# Shaping a minibinder against a Pedobacter DUF3887 protein

Our target is a DUF3887 domain-containing protein from Pedobacter, or possibly one domain of it. The binding site spans a helical face and several strands, with a few adjoining loop residues.

The target sequence: MKRIIVVGLLSFISLTSFGQDKKVDELLNRWRDCFNKQDYKSAYELYTLGYKQKVSEGVVTKQMKEVYNMMGKLKSIKFVSYKDYVYKYTFYSKANHIEGDVSIVVSKDYQLGYLSFDSIGGTDDPPPIAN

We start from this 83-residue minibinder: SPTLEEIRELLRRFAPLKDRLIAAAGKALEVEDDPEAFAEAAKEIAALKEELYEEISKIENPPLRRIAEIFLGPPIPLYPFGS

Backbone model:
């Protein structure tokens, strides 16, 4: 019993930062890959059933498309913290020289409950959003 | 069009309210199997959403207001998130 717990903790510490969860990393990376392909239907399927019952694919697709038009493809997504039930990551968009933070909320079965971009920064202005 | 600095200032202004809303959503998923705890979390989410959208509606510049809507994320449901 104690040996199994210690091995698990050491493996977790040696591979990830405190509060980092490899399955959450993989979930966000799958979302990013879908987003980068502009495959918004597949990205939508990563969300919880409860979320999808309340928010239509059309609404999420429209918002993701608007973000993609501004940010372009997302490159580096690196874990920052887990605090107050929220996983925070940084991202970098090489094409537009944009960096910032993304926050996600994840269910116990590793589906997205929420994803938002918290901040942006960089050396260039983001592309304008059409009216 | 809004400048990068205008967008940074907008997101900084909304950060405390958005951080509270996202944390409430995370808590709701954590306690979704406890009806009383979930109901309390759902009430907090509803109140914070209402406050957030009210503050967004006060943005007089339409392109900047749209950016606020985009970066503050898709609507957070008032009901259970989990499968």
């Amino acid at each position: 019993m104690k040996r199994i717990i210690v091995v698990g903790l050491l493996s977790f510490i040696s591979l990830t930062s405190f509060g980092q969860d490899k399955k959450v990393d993989e979930l966000l990376n799958r979302w990013r890959d879908c987003f980068n392909k502009q495959d918004y239907k597949s990205a939508y399927e990563l969300y919880t059933l409860g979320y999808k019952q309340k928010v239509s694919e059309g609404v999420v697709t429209k918002q993701m498309k608007e973000v993609y038009n501004m940010m372009g493809k997302l490159k580096s997504i690196k874990f920052v913290s887990y605090k107050d039930y929220v996983y925070k990551y940084t991202f970098y968009s090489k094409a537009n020289h944009i960096e910032g933070d993304v926050s996600i909320v994840v269910s116990k079965d590793y589906q997205l409950g929420y994803l938002s971009f918290d901040s942006i920064g960089g050396t260039d202005d983001p592309p304008p959003i059409a009216n | 069009s809004p400048t990068l600095e205008e967008i940074r200032e907008l997101l900084r202004r909304f950060a405390p309210l958005k951080d509270r809303l996202i944390a409430a959503a995370g808590k709701a998923l954590e306690v979704e199997d406890d009806p009383e705890a979930f109901a309390e979390a759902a009430k907090e989410i509803a109140a914070l959403k209402e406050e957030l959208y009210e503050e967004i509606s006060k943005i007089e510049n339409p392109p900047l207001r749209r950016i606020a809507e985009i970066f503050l994320g898709p609507p957070i449901p008032l009901y259970p998130f989990g499968s």

All structures here are computed, so every effect on binding is a prediction and not a measurement. Each design edits the binder and is compared with the best design so far.

## Helix 3 and its surroundings

We begin with Asp33 to Trp and Ile67 to Phe. The binder's Asp33, in a loop, grazes target Lys108, while Ile67, in helix 3, rests on target Met70 and Ile129. The pair is expected to reduce affinity. Trp33 adds no real contact, Phe67 keeps only Met70, and the binder shifts, losing the salt bridge from its Arg66 to target Glu66. Extra bulk may be to blame, at either position.

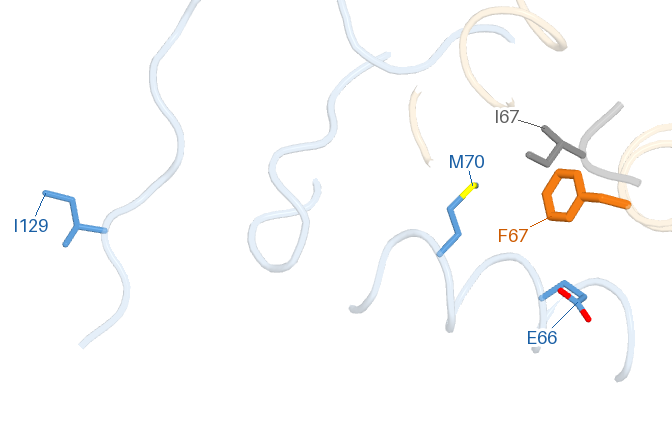
Ile67 to Phe near target Met70 and Ile129, with the old side chain gray, the new one orange and target residues blue. Each close-up shows one of several predicted models, with close polar atoms joined by dashes; the text counts only contacts that most of the models share.

Now take Arg8 to Ser and Ile70 to Tyr. Arg8, in helix 1, brushes target residues 120 to 122, and Ile70, in helix 3, leans on target Glu66. These edits are predicted to be harmless, but bring no gain. Ser8 hydrogen-bonds to the Ile120 backbone, and Tyr70 spreads across Lys62, Gln63 and Glu66. Contacts lost by the binder's Leu4 and Pro77 may offset this.

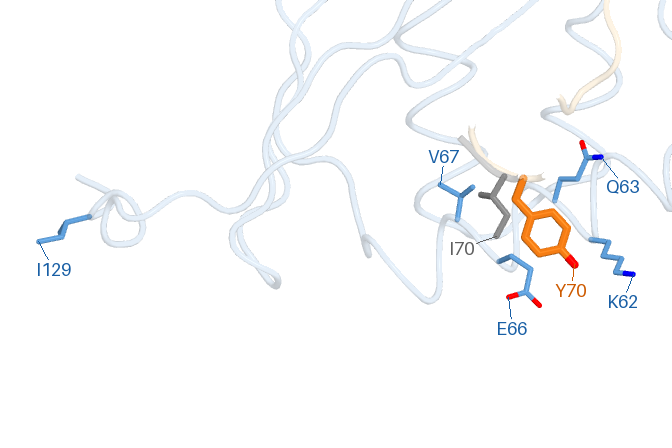
Ile70 to Tyr beside target Lys62, Gln63 and Glu66.

## Helix 1 along the strands

The binder's Ile22 sits against target Val86, Ser103 and Tyr114. Changing Ile22 to Val is expected to leave affinity about the same. Valine loses Ser103 but holds the other two, so a smaller branched hydrophobe seems sufficient.

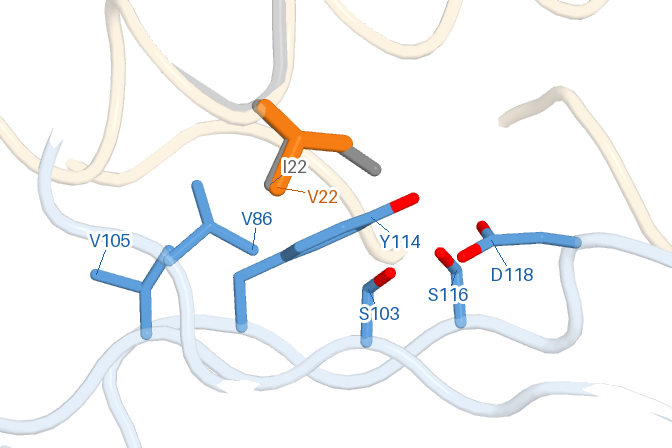
Ile22 to Val among target Val86, Ser103 and Tyr114.

Next come Arg8 to Lys and Gly26 to Ala. Arg8 only skims the target around Gly121, and Gly26 lies just within reach of target Tyr85 and Val105. Together they are predicted to be harmful. Lys8 now meets Gly121 and Ala26 meets both its neighbors, but the binder's Leu4 and Lys27 lose contacts. Perhaps the added methyl group nudges the helix away.

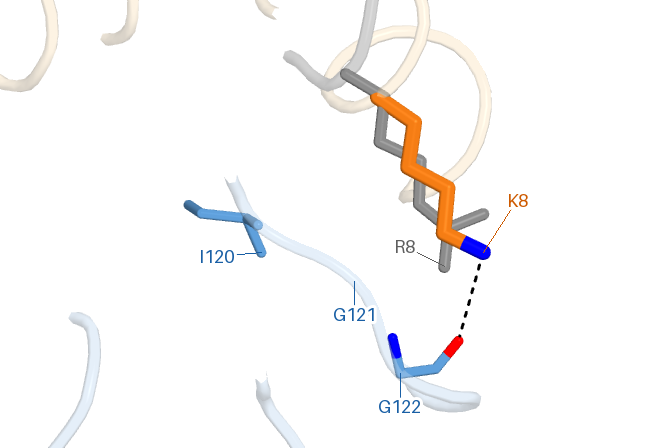
Arg8 to Lys next to target Ile120, Gly121 and Gly122.

We also try Gly26 to Ser, again facing target Tyr85 and Val105, with Ile76 to Val, in the binder loop lying on target Tyr114. This design is expected to reduce affinity sharply. No reliable bound arrangement emerges, so there are no contacts to read. Crowding at 26 would fit both substitutions there, but neither is tested alone.

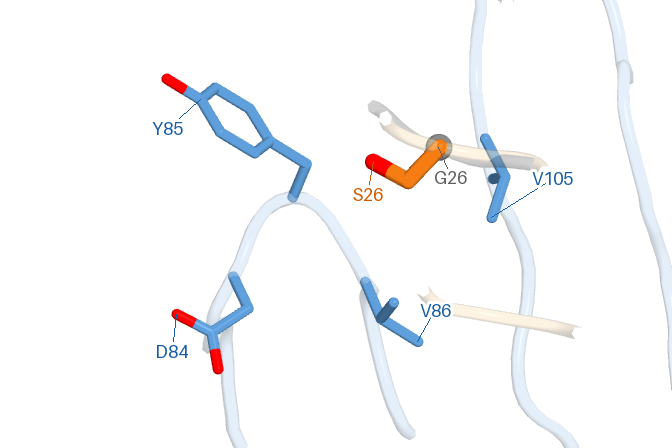
Gly26 to Ser, with target Tyr85, Val86 and Val105.

Consider Leu11 to Phe with Ala23 to Ser. Leu11 lies on target Ser119 and Ile120, while Ala23 makes glancing contact with target Asp84, Tyr85 and Val86. The combination is expected to enhance affinity, and both edits carry forward. Phe11 extends its contact to Asp118, while Ser23 remains peripheral. The binder's Lys18 loses its salt bridge to Asp118 and its hydrogen bond to the Phe117 backbone. A broad ring covering more of the strand is a plausible explanation, though we cannot divide the credit.

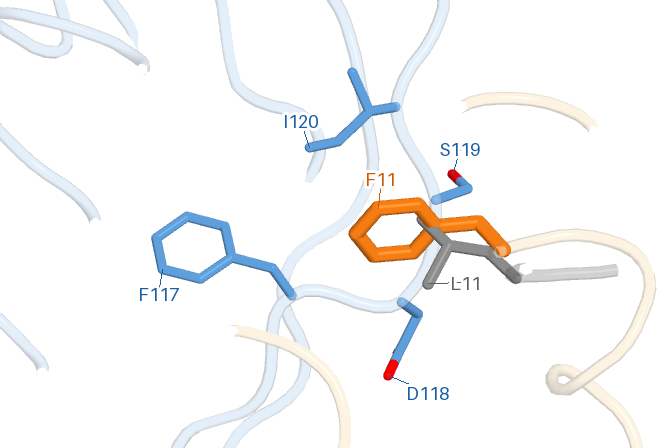
Leu11 to Phe over target Asp118, Ser119 and Ile120.

## Around the target's Met70 and Ile120

In helix 3, the binder's Phe71 nestles among target Val67, Met70, Met71, Phe117 and Ile120. Phe71 to Asp is predicted to be very harmful. Aspartate only skirts Ser116, Phe117 and Asp118. It probably leaves the hydrophobic patch uncovered, and it brings a negative charge toward an acidic residue.

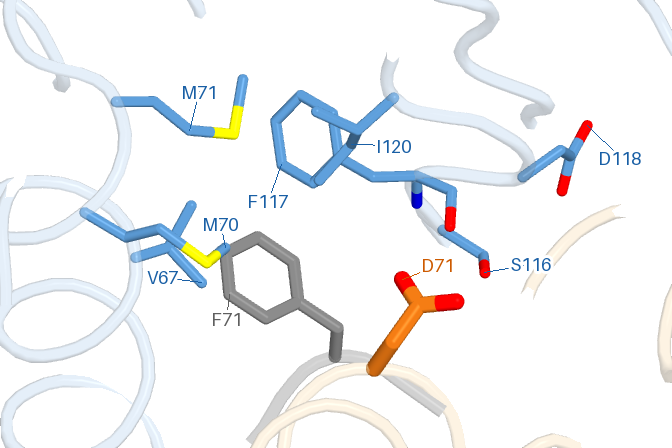
Phe71 to Asp, with target Val67, Met70, Met71, Phe117, Asp118 and Ile120.

What about Phe71 to Ile, facing those same hydrophobic residues? We expect this to reduce affinity, though less severely. Isoleucine retains Met70 and Ile120 but misses Val67, Met71 and Phe117. Apparently the patch needs the ring's reach as well as its nonpolar character.

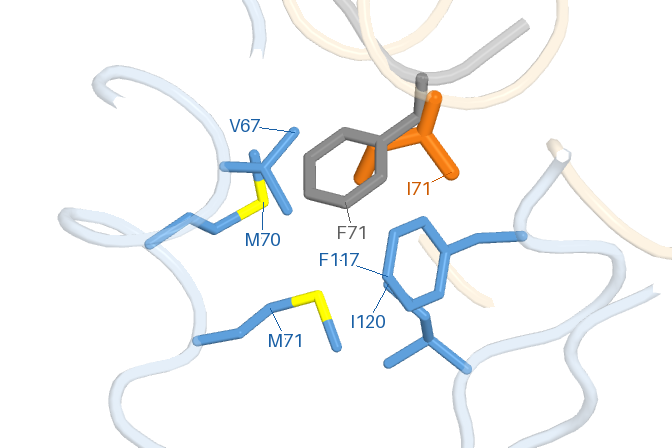
Phe71 to Ile among target Val67, Met70, Met71, Phe117 and Ile120.

Back in helix 1, we change Phe11 to Tyr, where the ring covers target Asp118, Ser119 and Ile120. The edit is predicted to be strongly harmful. Tyrosine touches the same residues, so its contacts do not explain the drop. One possibility is that the hydroxyl loses water without finding a hydrogen-bond partner.

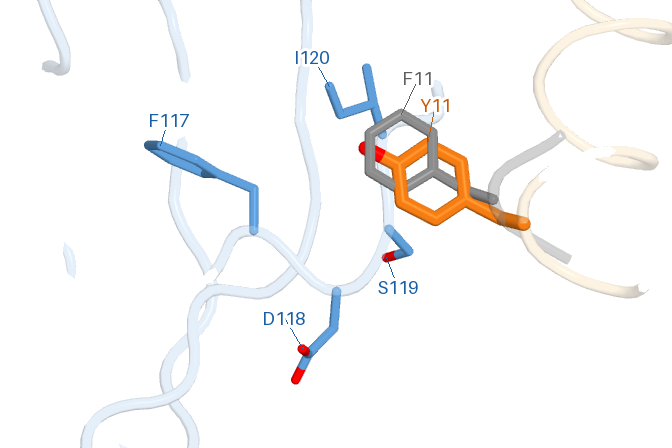
Phe11 to Tyr alongside target Asp118, Ser119 and Ile120.

In the best design so far, Ile67 only just reaches target Met70. Ile67 to Val is predicted to be harmless, with no clear benefit. Valine settles against Met70, suggesting that a modest hydrophobe is enough here.

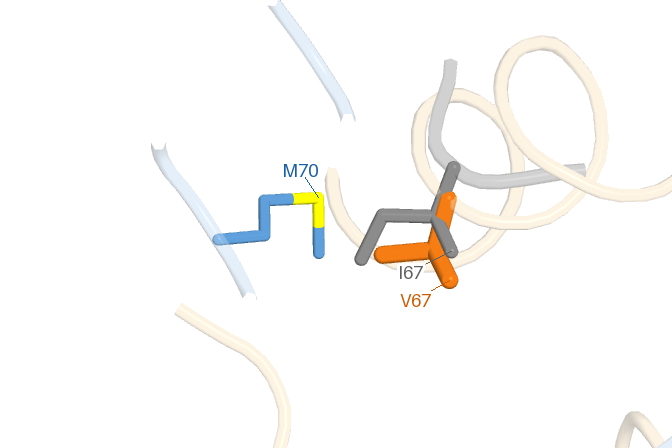
Ile67 to Val beside target Met70.

## The polar strand surface and the binder's tail

The binder's Lys18, in helix 1, now hydrogen-bonds to target Ser116. Lys18 to Asn is expected to enhance affinity, and we keep it. Asparagine bonds to both Ser116 and Asp118. Its short amide can donate and accept hydrogen bonds, and it probably gives up less flexibility than lysine on binding.

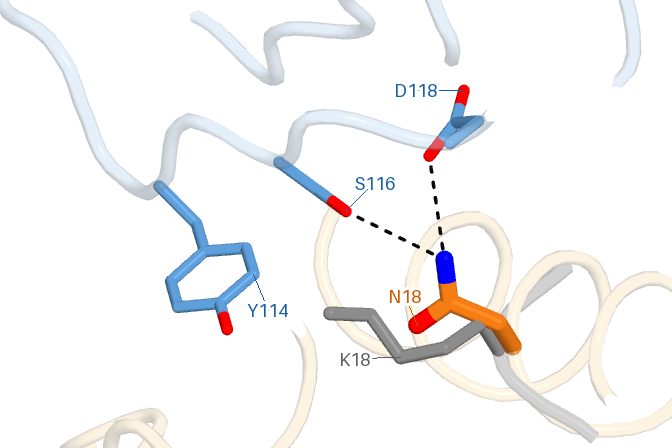
Lys18 to Asn near target Ser116 and Asp118.

In the tail loop, we pair Pro74 to Gln with Leu78 to Asp. Pro74 touches target Gln63 and makes a backbone hydrogen bond with target Tyr114, while Leu78 grazes target Lys54. Predicted affinity is essentially unchanged. Gln74 lies against Gln63 and Tyr114 without that bond, and Asp78 finds no lasting partner. The binder's Pro75 gains a backbone bond to target Tyr51, which may compensate.

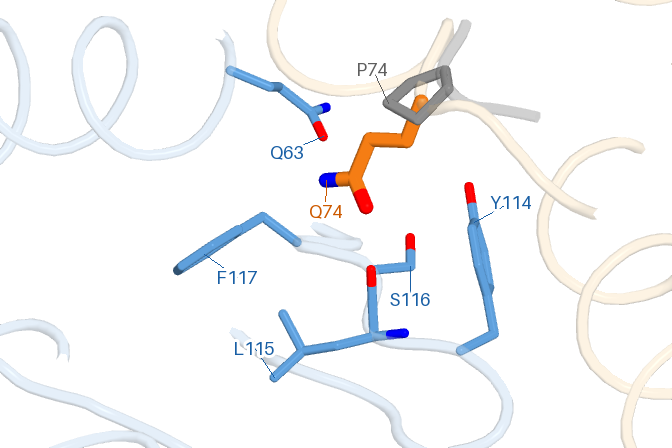
Pro74 to Gln, with target Gln63 and Tyr114.

## Helix 3 and the acidic residues

Here we combine Arg66 to Ile with Phe71 to Tyr. Arg66 forms a salt bridge with target Glu66, and Phe71 fills the hydrophobic patch. This is expected to reduce affinity greatly. Ile66 makes no stable contact, and Tyr71 keeps only Val67 and Met70. The lost charge pair and a hydroxyl in nonpolar surroundings could each contribute.

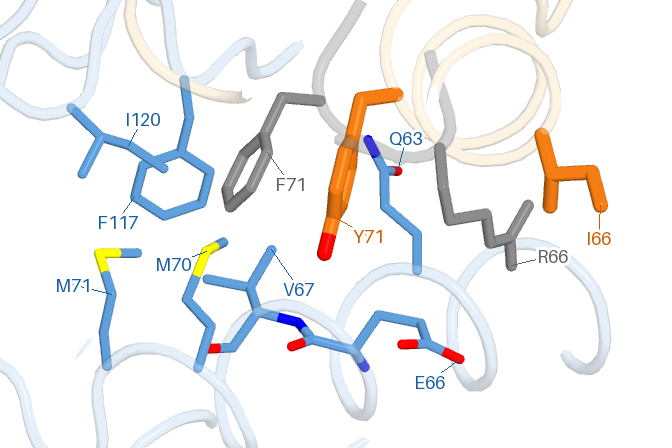
Phe71 to Tyr and Arg66 to Ile, with target Glu66, Val67, Met70, Met71, Phe117 and Ile120.

Then come Asn18 to Asp and Ile70 to Lys. Asn18 bonds to target Ser116 and Asp118, while Ile70 touches target Glu66 and makes a backbone bond with target Gln63. The prediction is that they are very harmful. Asp18 loses both bonds and sits close to Asp118, where repulsion is likely. Lys70 still touches Glu66, but the Gln63 bond and the salt bridge from the binder's Arg66 disappear, so either edit may matter.

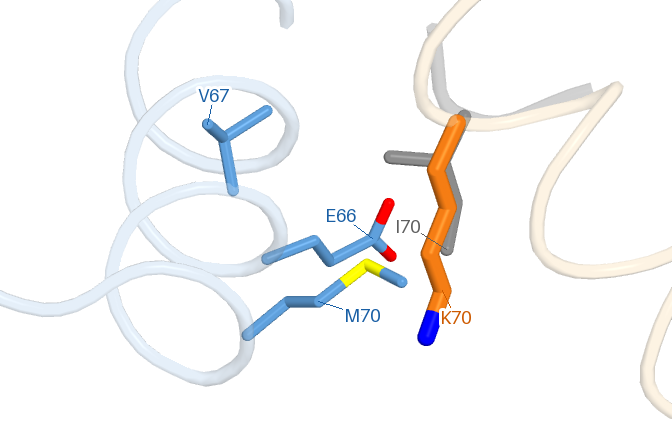
Ile70 to Lys near target Glu66, Val67 and Met70.

## The edges of the interface

We turn to Lys27 to Ile and Tyr79 to Met. Lys27, in helix 1, rests on target Tyr85, and Tyr79, in the tail, on target Gly50. The two are expected to reduce affinity. Ile27 keeps Tyr85, while Met79 trades Gly50 for Lys54. A flat ring may suit the surface at glycine better, but the contacts give no clear cause.

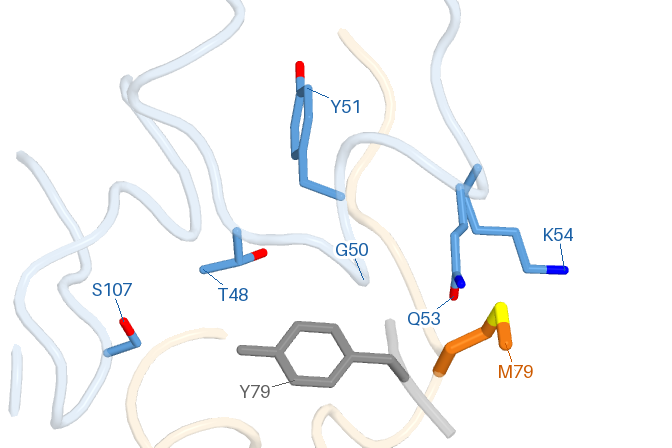
Tyr79 to Met, with target Gly50, Tyr51 and Lys54.

Early in helix 1, Ile7 lightly touches target Ile120. Ile7 to Glu is predicted to be harmful. Glutamate's contact is just as faint, and the binder's Tyr79 loses target Gly50. The contacts explain little, although a charge may be unwelcome beside this hydrophobic surface.

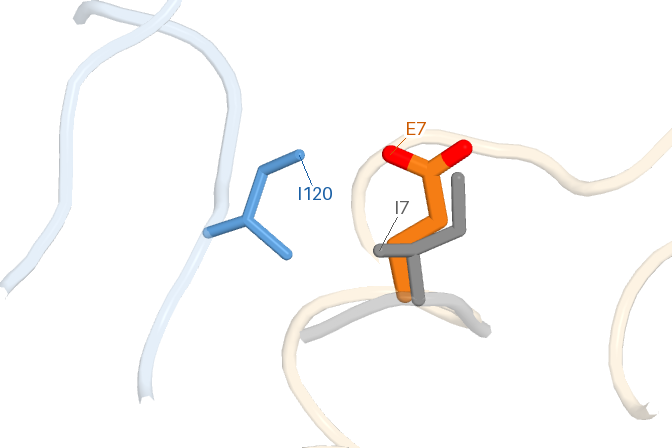
Ile7 to Glu beside target Ile120.

Farther along that helix, Ala25 brushes target Val105. Ala25 to Ile is expected to make little difference to affinity. Isoleucine reaches Tyr114, so there seems to be room, but filling it brings no evident advantage.

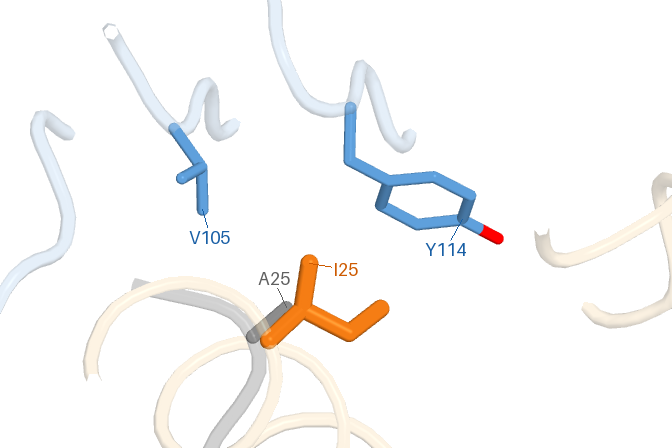
Ala25 to Ile near target Val105 and Tyr114.

## What this target wants

The best design overall carries Leu11 to Phe, Lys18 to Asn and Ala23 to Ser. It is predicted to bind far better than the starting design, and its modeled interface is a confident one.

Its sequence: SPTLEEIRELFRRFAPLNDRLISAAGKALEVEDDPEAFAEAAKEIAALKEELYEEISKIENPPLRRIAEIFLGPPIPLYPFGS

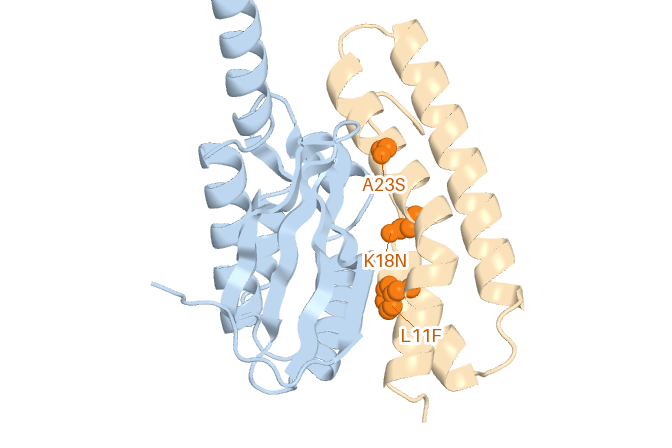
The final complex, with the target pale blue, the binder pale orange and side chains that differ from the start as orange spheres.

The predictions favor phenylalanine at two binder positions: 71, in the hydrophobic patch around target Met70 and Phe117, and 11, over target Asp118 to Ile120. Between the binder and target Ser116 and Asp118, they favor a neutral amide at position 18. Branched hydrophobes, either Ile or Val, serve at 22 and 67, and Ile7 is worth retaining.

With less certainty, because these positions change only in pairs, they favor keeping Gly26 small, Arg66 opposite target Glu66, and Lys27 and Tyr79 at the edges. Ser23 bonds to the backbone of target Asp84 in the final model, but its own contribution is unknown.

The models argue against tyrosine at 11, any of the replacements tried at 71, and negative charge at 7 or near target Asp118. Added contacts alone do not assure higher predicted affinity, so each side chain needs to match the shape and polarity of the surface it faces.